A nanobody against a bacterial OmpR/PhoB-type domain

The nanobody covers a patch of this bacterial OmpR/PhoB-type domain-containing protein made of two helices and a largely hydrophobic loop. One helix offers lysines and a glutamine, the other a phenylalanine and an arginine. Every structure and every change in binding described here comes from computation, and none has been measured.

Target sequence: MTKQEIKLLKYFVENEGRVIPRSELLEKIWGLPGHINTRAPDQFIRRLRKTFEPDPAQPKYFLTIRDAGYRFVSDTETS

Starting nanobody: QVQLVESGGGLVQAGGSLRLSCAASGSTFDDLNMGWYRQAPGKQRDFLAVIPDDGYEIYADSVKGRFTISRDNAKNTAYLQMNSLKVEDTAVYYCAAFDLYYDGDMYWGQGTQVTVSS

Predicted starting complex, target first:
């Protein structure tokens, strides 16, 4: 994993369960203004999914929360 | 305790090109996201580009296609290649570094003037 990826992973683990907006990720993980038009947060979460998800196309740990951001959970709930 | 020194600024004609350099010292260069910002007179400092340790380049929309950020980790140096320069690109250009280990640690150079004449 790159150092940028490790910083992103650490932030999600430290904030488990909280929905983190894309703008917050840009500011905290990249040191960028939160309004910058970029796919970087989405691409790095895709990389985390490829590393840690059993099926990256159906993520259980790194979740997309539509219109709000991303959320990490360490325990998947079964319905 | 990262020190950043910009170089390569100057006067250039519209349509021309200029390459800025930023030498970094005082930290492990691979731990830094290297970036460039600029500030025109009377305006806020604007983000231009950043290049993390993995080389995933991020650009402001205003400079996409004209500016290219790069880094040479062996020389502890980041670069900004500026092409197709316009009068509105006139500003003080700042090198920036964002530490990948410490929250909120942003380091700045002193700036280099770029002046684009028509």
């Amino acid at each position: 994993m790159t150092k940028q990826e490790i910083k992103l992973l650490k932030y999600f683990v430290e904030n488990e369960g909280r929905v983190i907006p894309r703008s917050e990720l840009l500011e905290k993980i990249w040191g960028l203004p939160g309004h910058i038009n970029t796919r970087a947060p989405d691409q790095f979460i895709r990389r985390l999914r490829k590393t840690f998800e059993p099926d990256p196309a159906q993520p259980k740990y790194f979740l997309t929360i539509r219109d709000a951001g991303y959320r990490f959970v360490s325990d998947t709930e079964t319905s | 305790q990262v020190q950043l020194v910009e170089s390569g600024g100057g006067l250039v004609q519209a349509g021309g090109s200029l390459r800025l350099s930023c030498a970094a010292s005082g930290s492990t260069f691979d731990d830094l996201n290297m970036g460039w910002y600029r500030q025109a007179p009377g305006k806020q400092r604007d983000f231009l580009a950043v290049i993390p340790d993995d080389g995933y380049e991020i650009y402001a929309d205003s400079v996409k296609g004209r500016f290219t950020i790069s880094r040479d980790n062996a020389k502890n140096t980041a670069y900004l290649q500026m092409n197709s320069l316009k009068v509105e690109d006139t500003a003080v250009y700042y090198c920036a570094a964002f530490d990948l280990y410490y929250d909120g640690d942003m380091y700045w150079g002193q700036g280099t003037q770029v002046t684009v004449s028509s």

Residues are numbered sequentially along each chain, without an antibody numbering scheme. In the starting design, the binder's CDR1 and CDR2 meet target Lys3 and Gln4, with CDR2 extending to Phe44 and Arg47. CDR3 lies along target Lys7, and all three of framework, CDR2 and CDR3 touch the target loop around Trp30 and Leu32. Each candidate carries edits to the reference, the best binder so far, and is compared with it.

With D53L, predicted affinity falls sharply. In CDR2 of the reference, Asp53 hydrogen-bonds to the backbone of target Lys3 and Gln4 and rests against Lys3. Carboxylates suit the exposed backbone NH groups at the start of a helix. Leucine cannot accept such bonds, which may be why no reliable complex emerges.

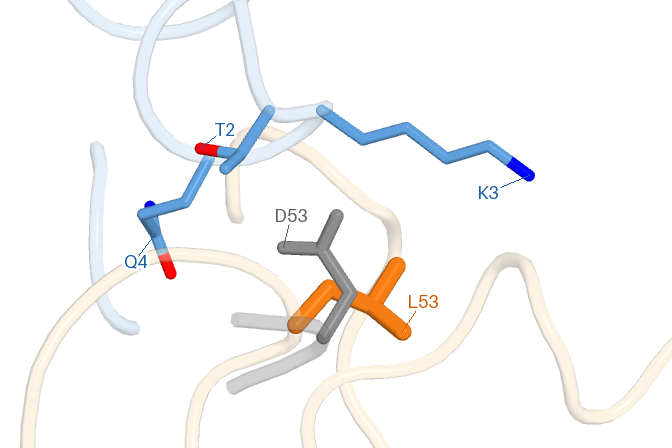
D53L overlaid on the reference pose near target Thr2, Lys3 and Gln4, with the old side chain gray, the new one orange and target residues blue. These views use one predicted model apiece and draw its polar contacts as dashes; the text counts only contacts that most of the models share.

V50F+F98L+Y101S is predicted to impair binding severely. In the reference, Val50 in CDR2 touches target Leu32, Phe98 in CDR3 spreads over target Lys7 and Lys28 through Gly31, and Tyr101 has no stable partner. The candidate's placement is uncertain, and the three edits cannot be judged separately.

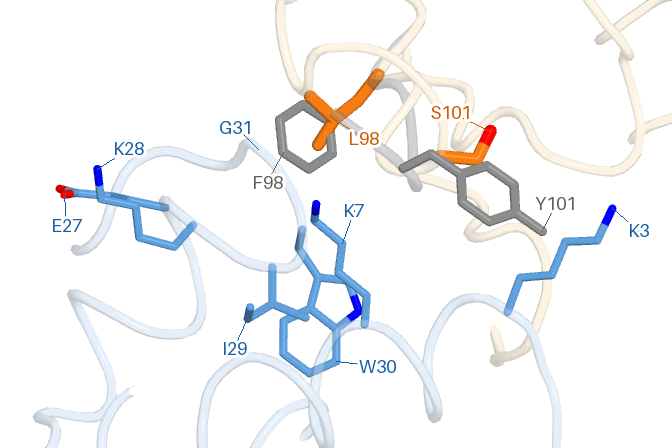
F98L and Y101S overlaid on the reference pose, with target Lys3, Lys7 and Glu27 through Gly31.

For E57P, predicted binding is much weaker. Neither side chain at this CDR2 position keeps contact with the target. However, binder Asp54 and Tyr56 both lose target Phe44, while binder Asn33 gains a hydrogen bond to the backbone of target Trp30. Proline may distort the strand that positions its neighbors.

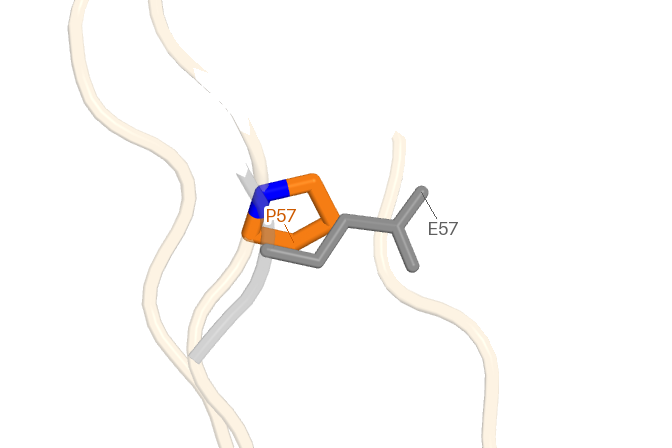
E57P, with no target residue near enough to be drawn.

N33A+I58T+F98I brings a large drop in predicted affinity, with no dependable binding geometry. Alanine cannot make the hydrogen bond from Asn33 in CDR1 to target Gln4. Threonine puts a polar group where Ile58 in CDR2 meets target Trp30, Leu32, Thr38 and Ala40, and isoleucine replaces the broad Phe98 ring. Any of these could contribute.

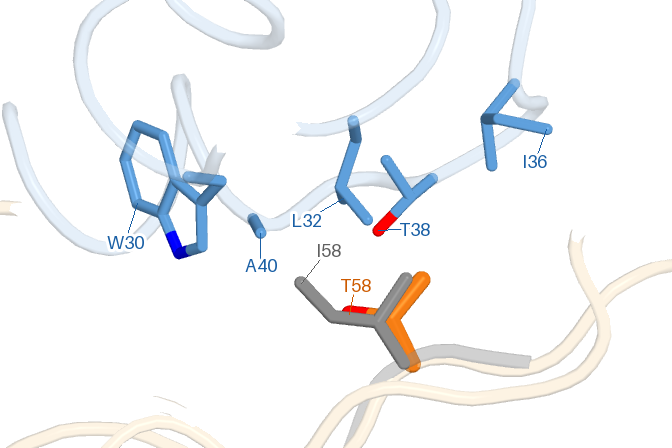
I58T overlaid on the reference pose among target Trp30, Leu32, Ile36, Thr38 and Ala40.

Y101F leaves predicted binding about the same. Neither ring at this CDR3 position holds a lasting contact with the target, so the hydroxyl appears dispensable. The starting design remains the reference.

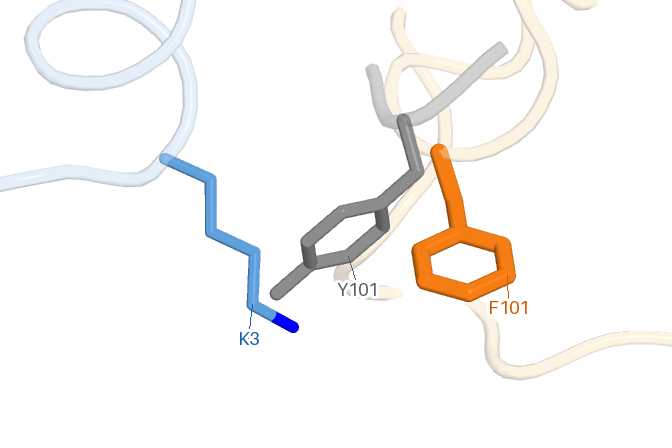
Y101F, shown with target Lys3.

Under D53A, predicted binding is far weaker, and the complex cannot be placed with confidence. Alanine, like leucine, gives up the hydrogen bonds to the backbone of target Lys3 and Gln4. Since a small and a large nonpolar residue fare alike, the missing carboxylate is a likelier cause than crowding.

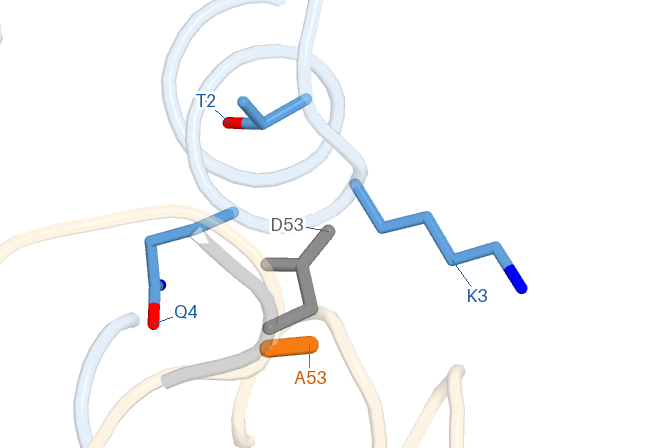
D53A overlaid on the reference pose beside target Thr2, Lys3 and Gln4.

P52S+D54M+D99Y is predicted to impair binding greatly. In the reference, CDR2 sets Pro52 against target Gln4, and its Asp54 forms a salt bridge with target Arg47 while touching Thr2 and Phe44. Asp99 in CDR3 only grazes target Lys7. Losing the salt bridge may outweigh any relief of repulsion from nearby target Glu5, but no trustworthy pose is available to check this.

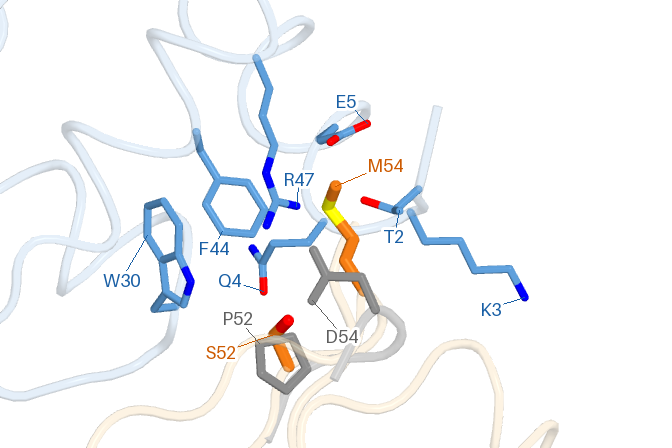
D54M and P52S overlaid on the reference pose near target Thr2, Gln4, Glu5, Phe44 and Arg47.

Predicted affinity falls with L100W. Leu100 in CDR3 lies against target Lys3, Gln4 and Lys7. Tryptophan keeps both lysines and the backbone hydrogen bond to Lys7 but loses Gln4. Binder Asn33 gains hydrogen bonds to the backbone of target Ile29 and Trp30, yet binder Phe47, Asp61 and Phe98 lose target Pro33, Asn37 and Lys7, respectively. The larger ring seems to shift the whole fit.

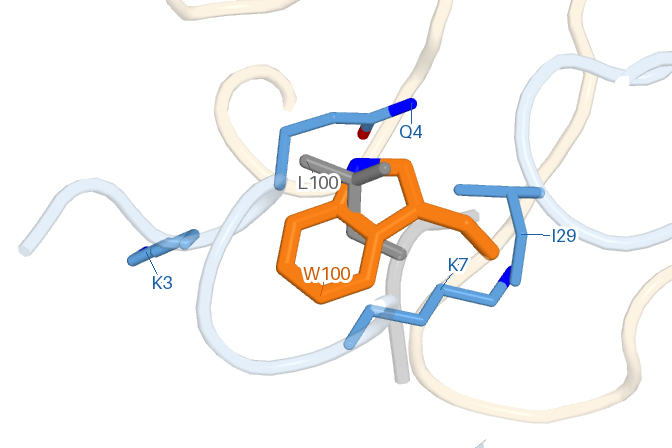
L100W beside target Lys3, Gln4, Lys7 and Ile29.

With D30S+Y56P+F98I, predicted binding is much weaker and the docking is unresolved. Asp30 in CDR1 only brushes target Lys3, whereas Tyr56 in CDR2 covers target Ala40, Gln43 and Phe44. Proline removes that ring and constrains the backbone, while Phe98 also loses its ring over the target loop. The individual costs are unknown.

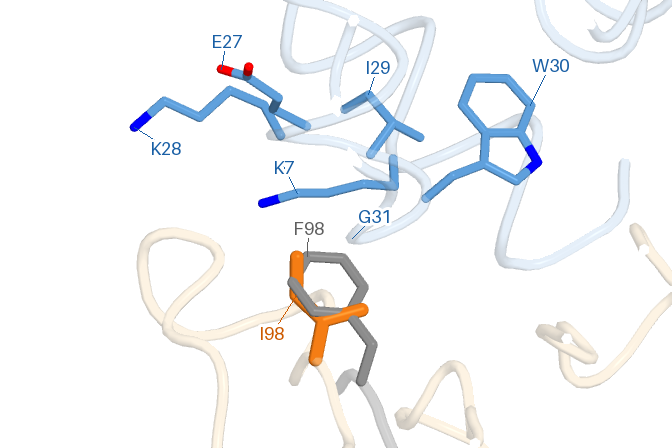
F98I with target Lys7 and Glu27 through Gly31.

N33S is predicted to improve binding. Asn33 hydrogen-bonds to target Gln4, whereas the shorter serine hardly reaches it, and binder Leu100 also loses its packing against target Lys7. These contacts do not explain the gain, though a smaller residue may sit more easily here. This candidate becomes the reference.

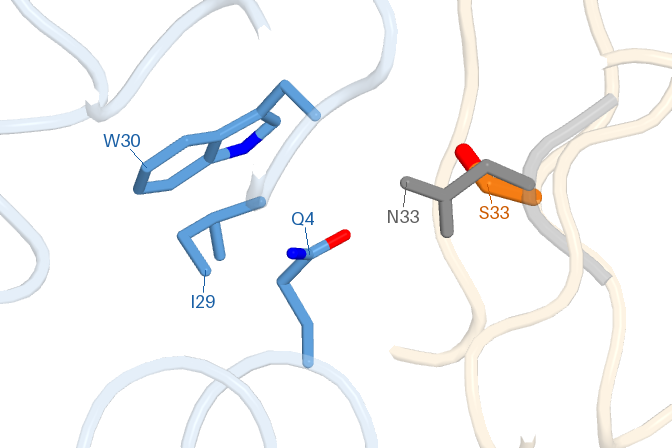
N33S near target Gln4, Ile29 and Trp30.

D31Y+V50Y+F98L makes predicted affinity fall steeply. Tyrosine cannot keep the salt bridge between Asp31 in CDR1 and target Lys3. The other edits enlarge the side chain facing target Leu32 and shrink the one over the Trp30 loop. With no credible complex, the loss belongs to the combination.

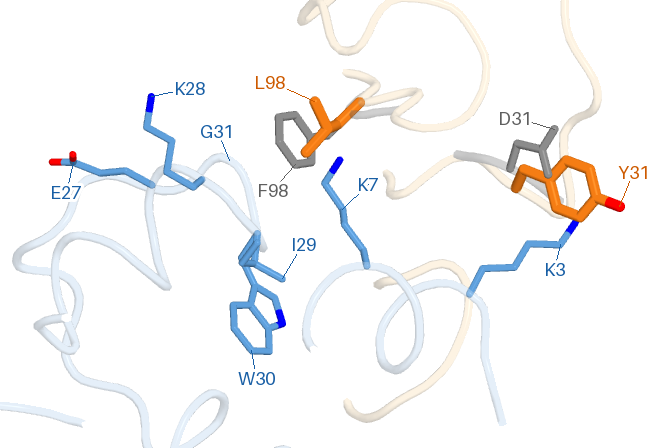
F98L and D31Y overlaid on the reference pose, with target Lys3, Lys7 and Glu27 through Gly31.

For S33Y+D54N+D99Q, predicted binding is far weaker, and the binder finds no well-defined position. A large ring replaces the serine beside target Gln4, Asp54 loses the charge that pairs with target Arg47, and Asp99, whose backbone hydrogen-bonds to target Lys7, becomes neutral. Crowding and lost attraction to a basic surface are both plausible.

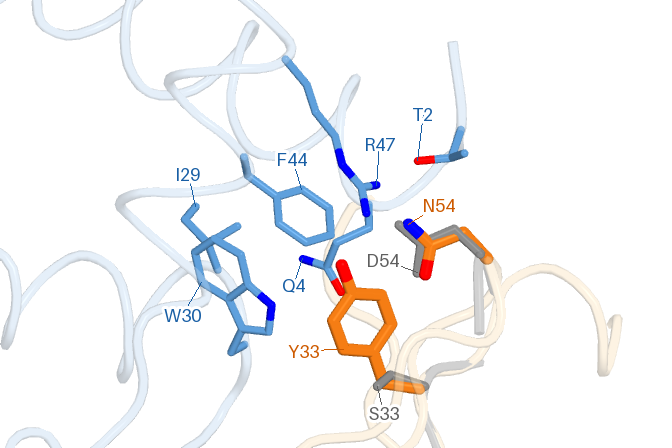
D54N and S33Y overlaid on the reference pose near target Gln4, Trp30, Phe44 and Arg47.

Predicted affinity rises with V50Y+P52S+Y56F. Where Val50 touched only target Leu32, tyrosine also lies against Trp30 and hydrogen-bonds to Gln4. Ser52 makes less contact with Gln4 than proline did, Phe56 keeps target Ala40, Gln43 and Phe44, and binder Asp54 loses Phe44. Tyr50 is the most visible gain, though it is not isolated here and earlier appeared in a poorly ranked combination. All three edits join Ser33 in the new reference.

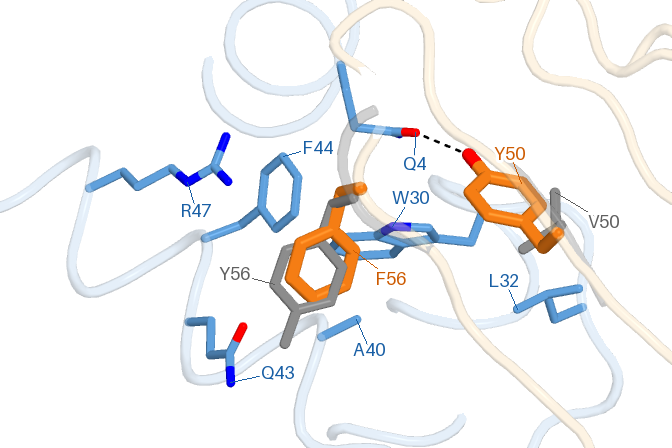
Y56F and V50Y with target Gln4, Trp30, Leu32, Ala40, Gln43 and Phe44.

D53E+I58F+G104V is predicted to impair binding heavily, leaving the pose in doubt. Glutamate keeps the charge of Asp53, but its extra length may misplace the hydrogen bonds to the backbone of target Lys3 and Gln4. Phenylalanine adds bulk where Ile58 meets target Leu32, Thr38 and Ala40. Gly104 has no regular target contact, though valine could restrict CDR3.

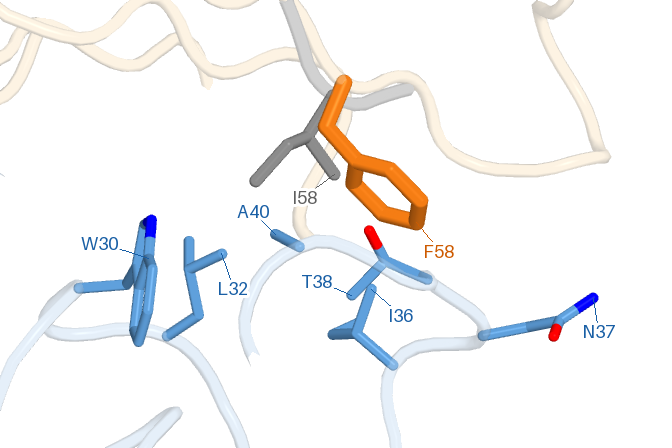
I58F overlaid on the reference pose among target Trp30, Leu32, Ile36, Thr38 and Ala40.

Y50M+I58M+Y102D produces a large fall in predicted affinity and no convincing complex. Methionine cannot reproduce the hydrogen bond from Tyr50 to target Gln4, and a flexible chain also replaces the branched Ile58 against target Leu32. Tyr102 in CDR3 bonds to target Lys7 through its backbone, so the effect of aspartate there is harder to infer.

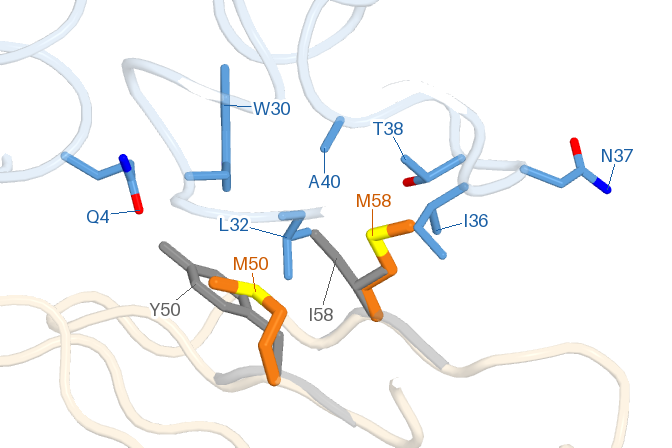
I58M and Y50M overlaid on the reference pose near target Gln4, Trp30, Leu32, Thr38 and Ala40.

With Y50F, predicted binding is much weaker and the placement becomes unreliable. Phenylalanine keeps the ring that lay against target Trp30 and Leu32 and lacks only the hydroxyl that bonded to Gln4. This single edit suggests that a ring here needs its polar tip, although the much smaller valine managed without one in earlier references.

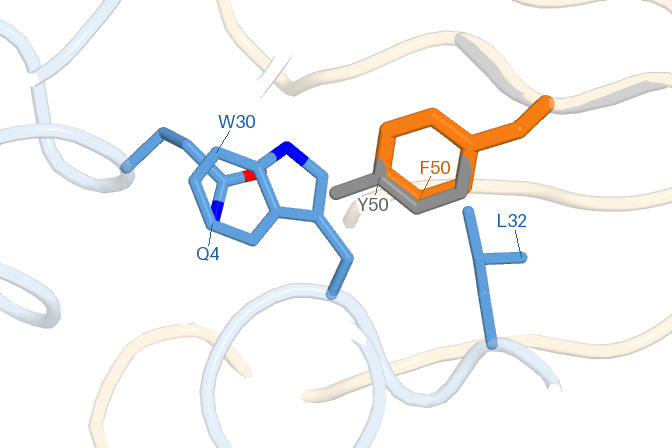
Y50F overlaid on the reference pose beside target Gln4, Trp30 and Leu32.

S33G+F98L+D105P is predicted to improve binding. Gly33 gives up serine's faint contact with target Gln4, and Leu98 keeps target Lys7 and Trp30 but loses Ile29 and Gly31. Position 105 in CDR3 stays clear of the target. Meanwhile, binder Tyr50 and Ser52 gain packing against Gln4, and framework Tyr37 regains a hydrogen bond to the backbone of target Gly31. Smaller side chains may let the surfaces settle together, but no single edit can be credited, and F98L also appeared in two combinations that fared badly. This candidate becomes the reference.

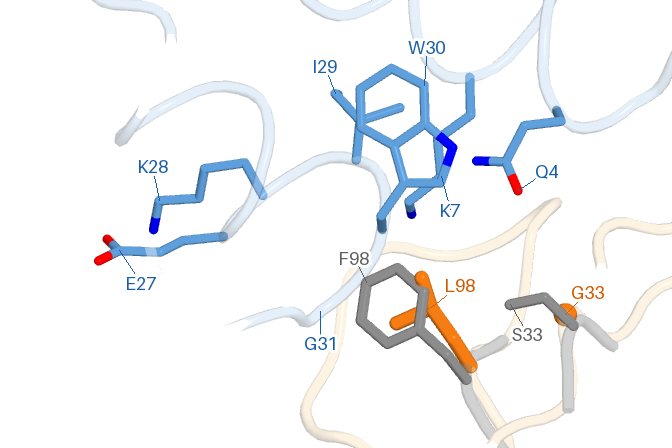
F98L and S33G with target Gln4, Lys7 and Glu27 through Gly31.

That reference is the best design overall, carrying N33G+V50Y+P52S+Y56F+F98L+D105P relative to the start. Its predicted binding is far stronger than the starting design's, and its interface is modelled with confidence.

Final nanobody: QVQLVESGGGLVQAGGSLRLSCAASGSTFDDLGMGWYRQAPGKQRDFLAYISDDGFEIYADSVKGRFTISRDNAKNTAYLQMNSLKVEDTAVYYCAALDLYYDGPMYWGQGTQVTVSS

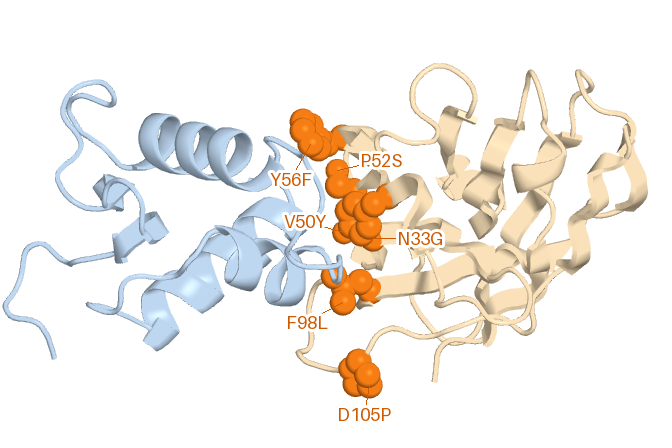
The whole final complex, with the target pale blue, the binder pale orange and side chains that differ from the start as orange spheres.

For this target, the predictions favor Asp53 against the backbone of target Lys3 and Gln4, and Tyr50 reaching Gln4 with its hydroxyl while its ring covers Trp30 and Leu32. Single edits support both. They also favor a small residue at binder position 33, and leucine over tryptophan at 100.

The other preferences rest on retained contacts and combined edits. Binder Asp31, Asp54 and Asp103 pair with target Lys3, Arg47 and Lys7, respectively. An aromatic ring at binder position 56 covers target Phe44, while hydrophobic Phe47, Ile58 and Leu98 meet the target loop. Framework Tyr37 and Asp61 add hydrogen bonds to target Gly31 and Asn37.

The predictions argue against nonpolar residues at binder position 53, phenylalanine at 50 and proline at 57, and less directly against neutralizing Asp31 or Asp54 or replacing Ile58. They favor well-placed polar groups around a closely fitted hydrophobic patch, even where that means giving up a contact.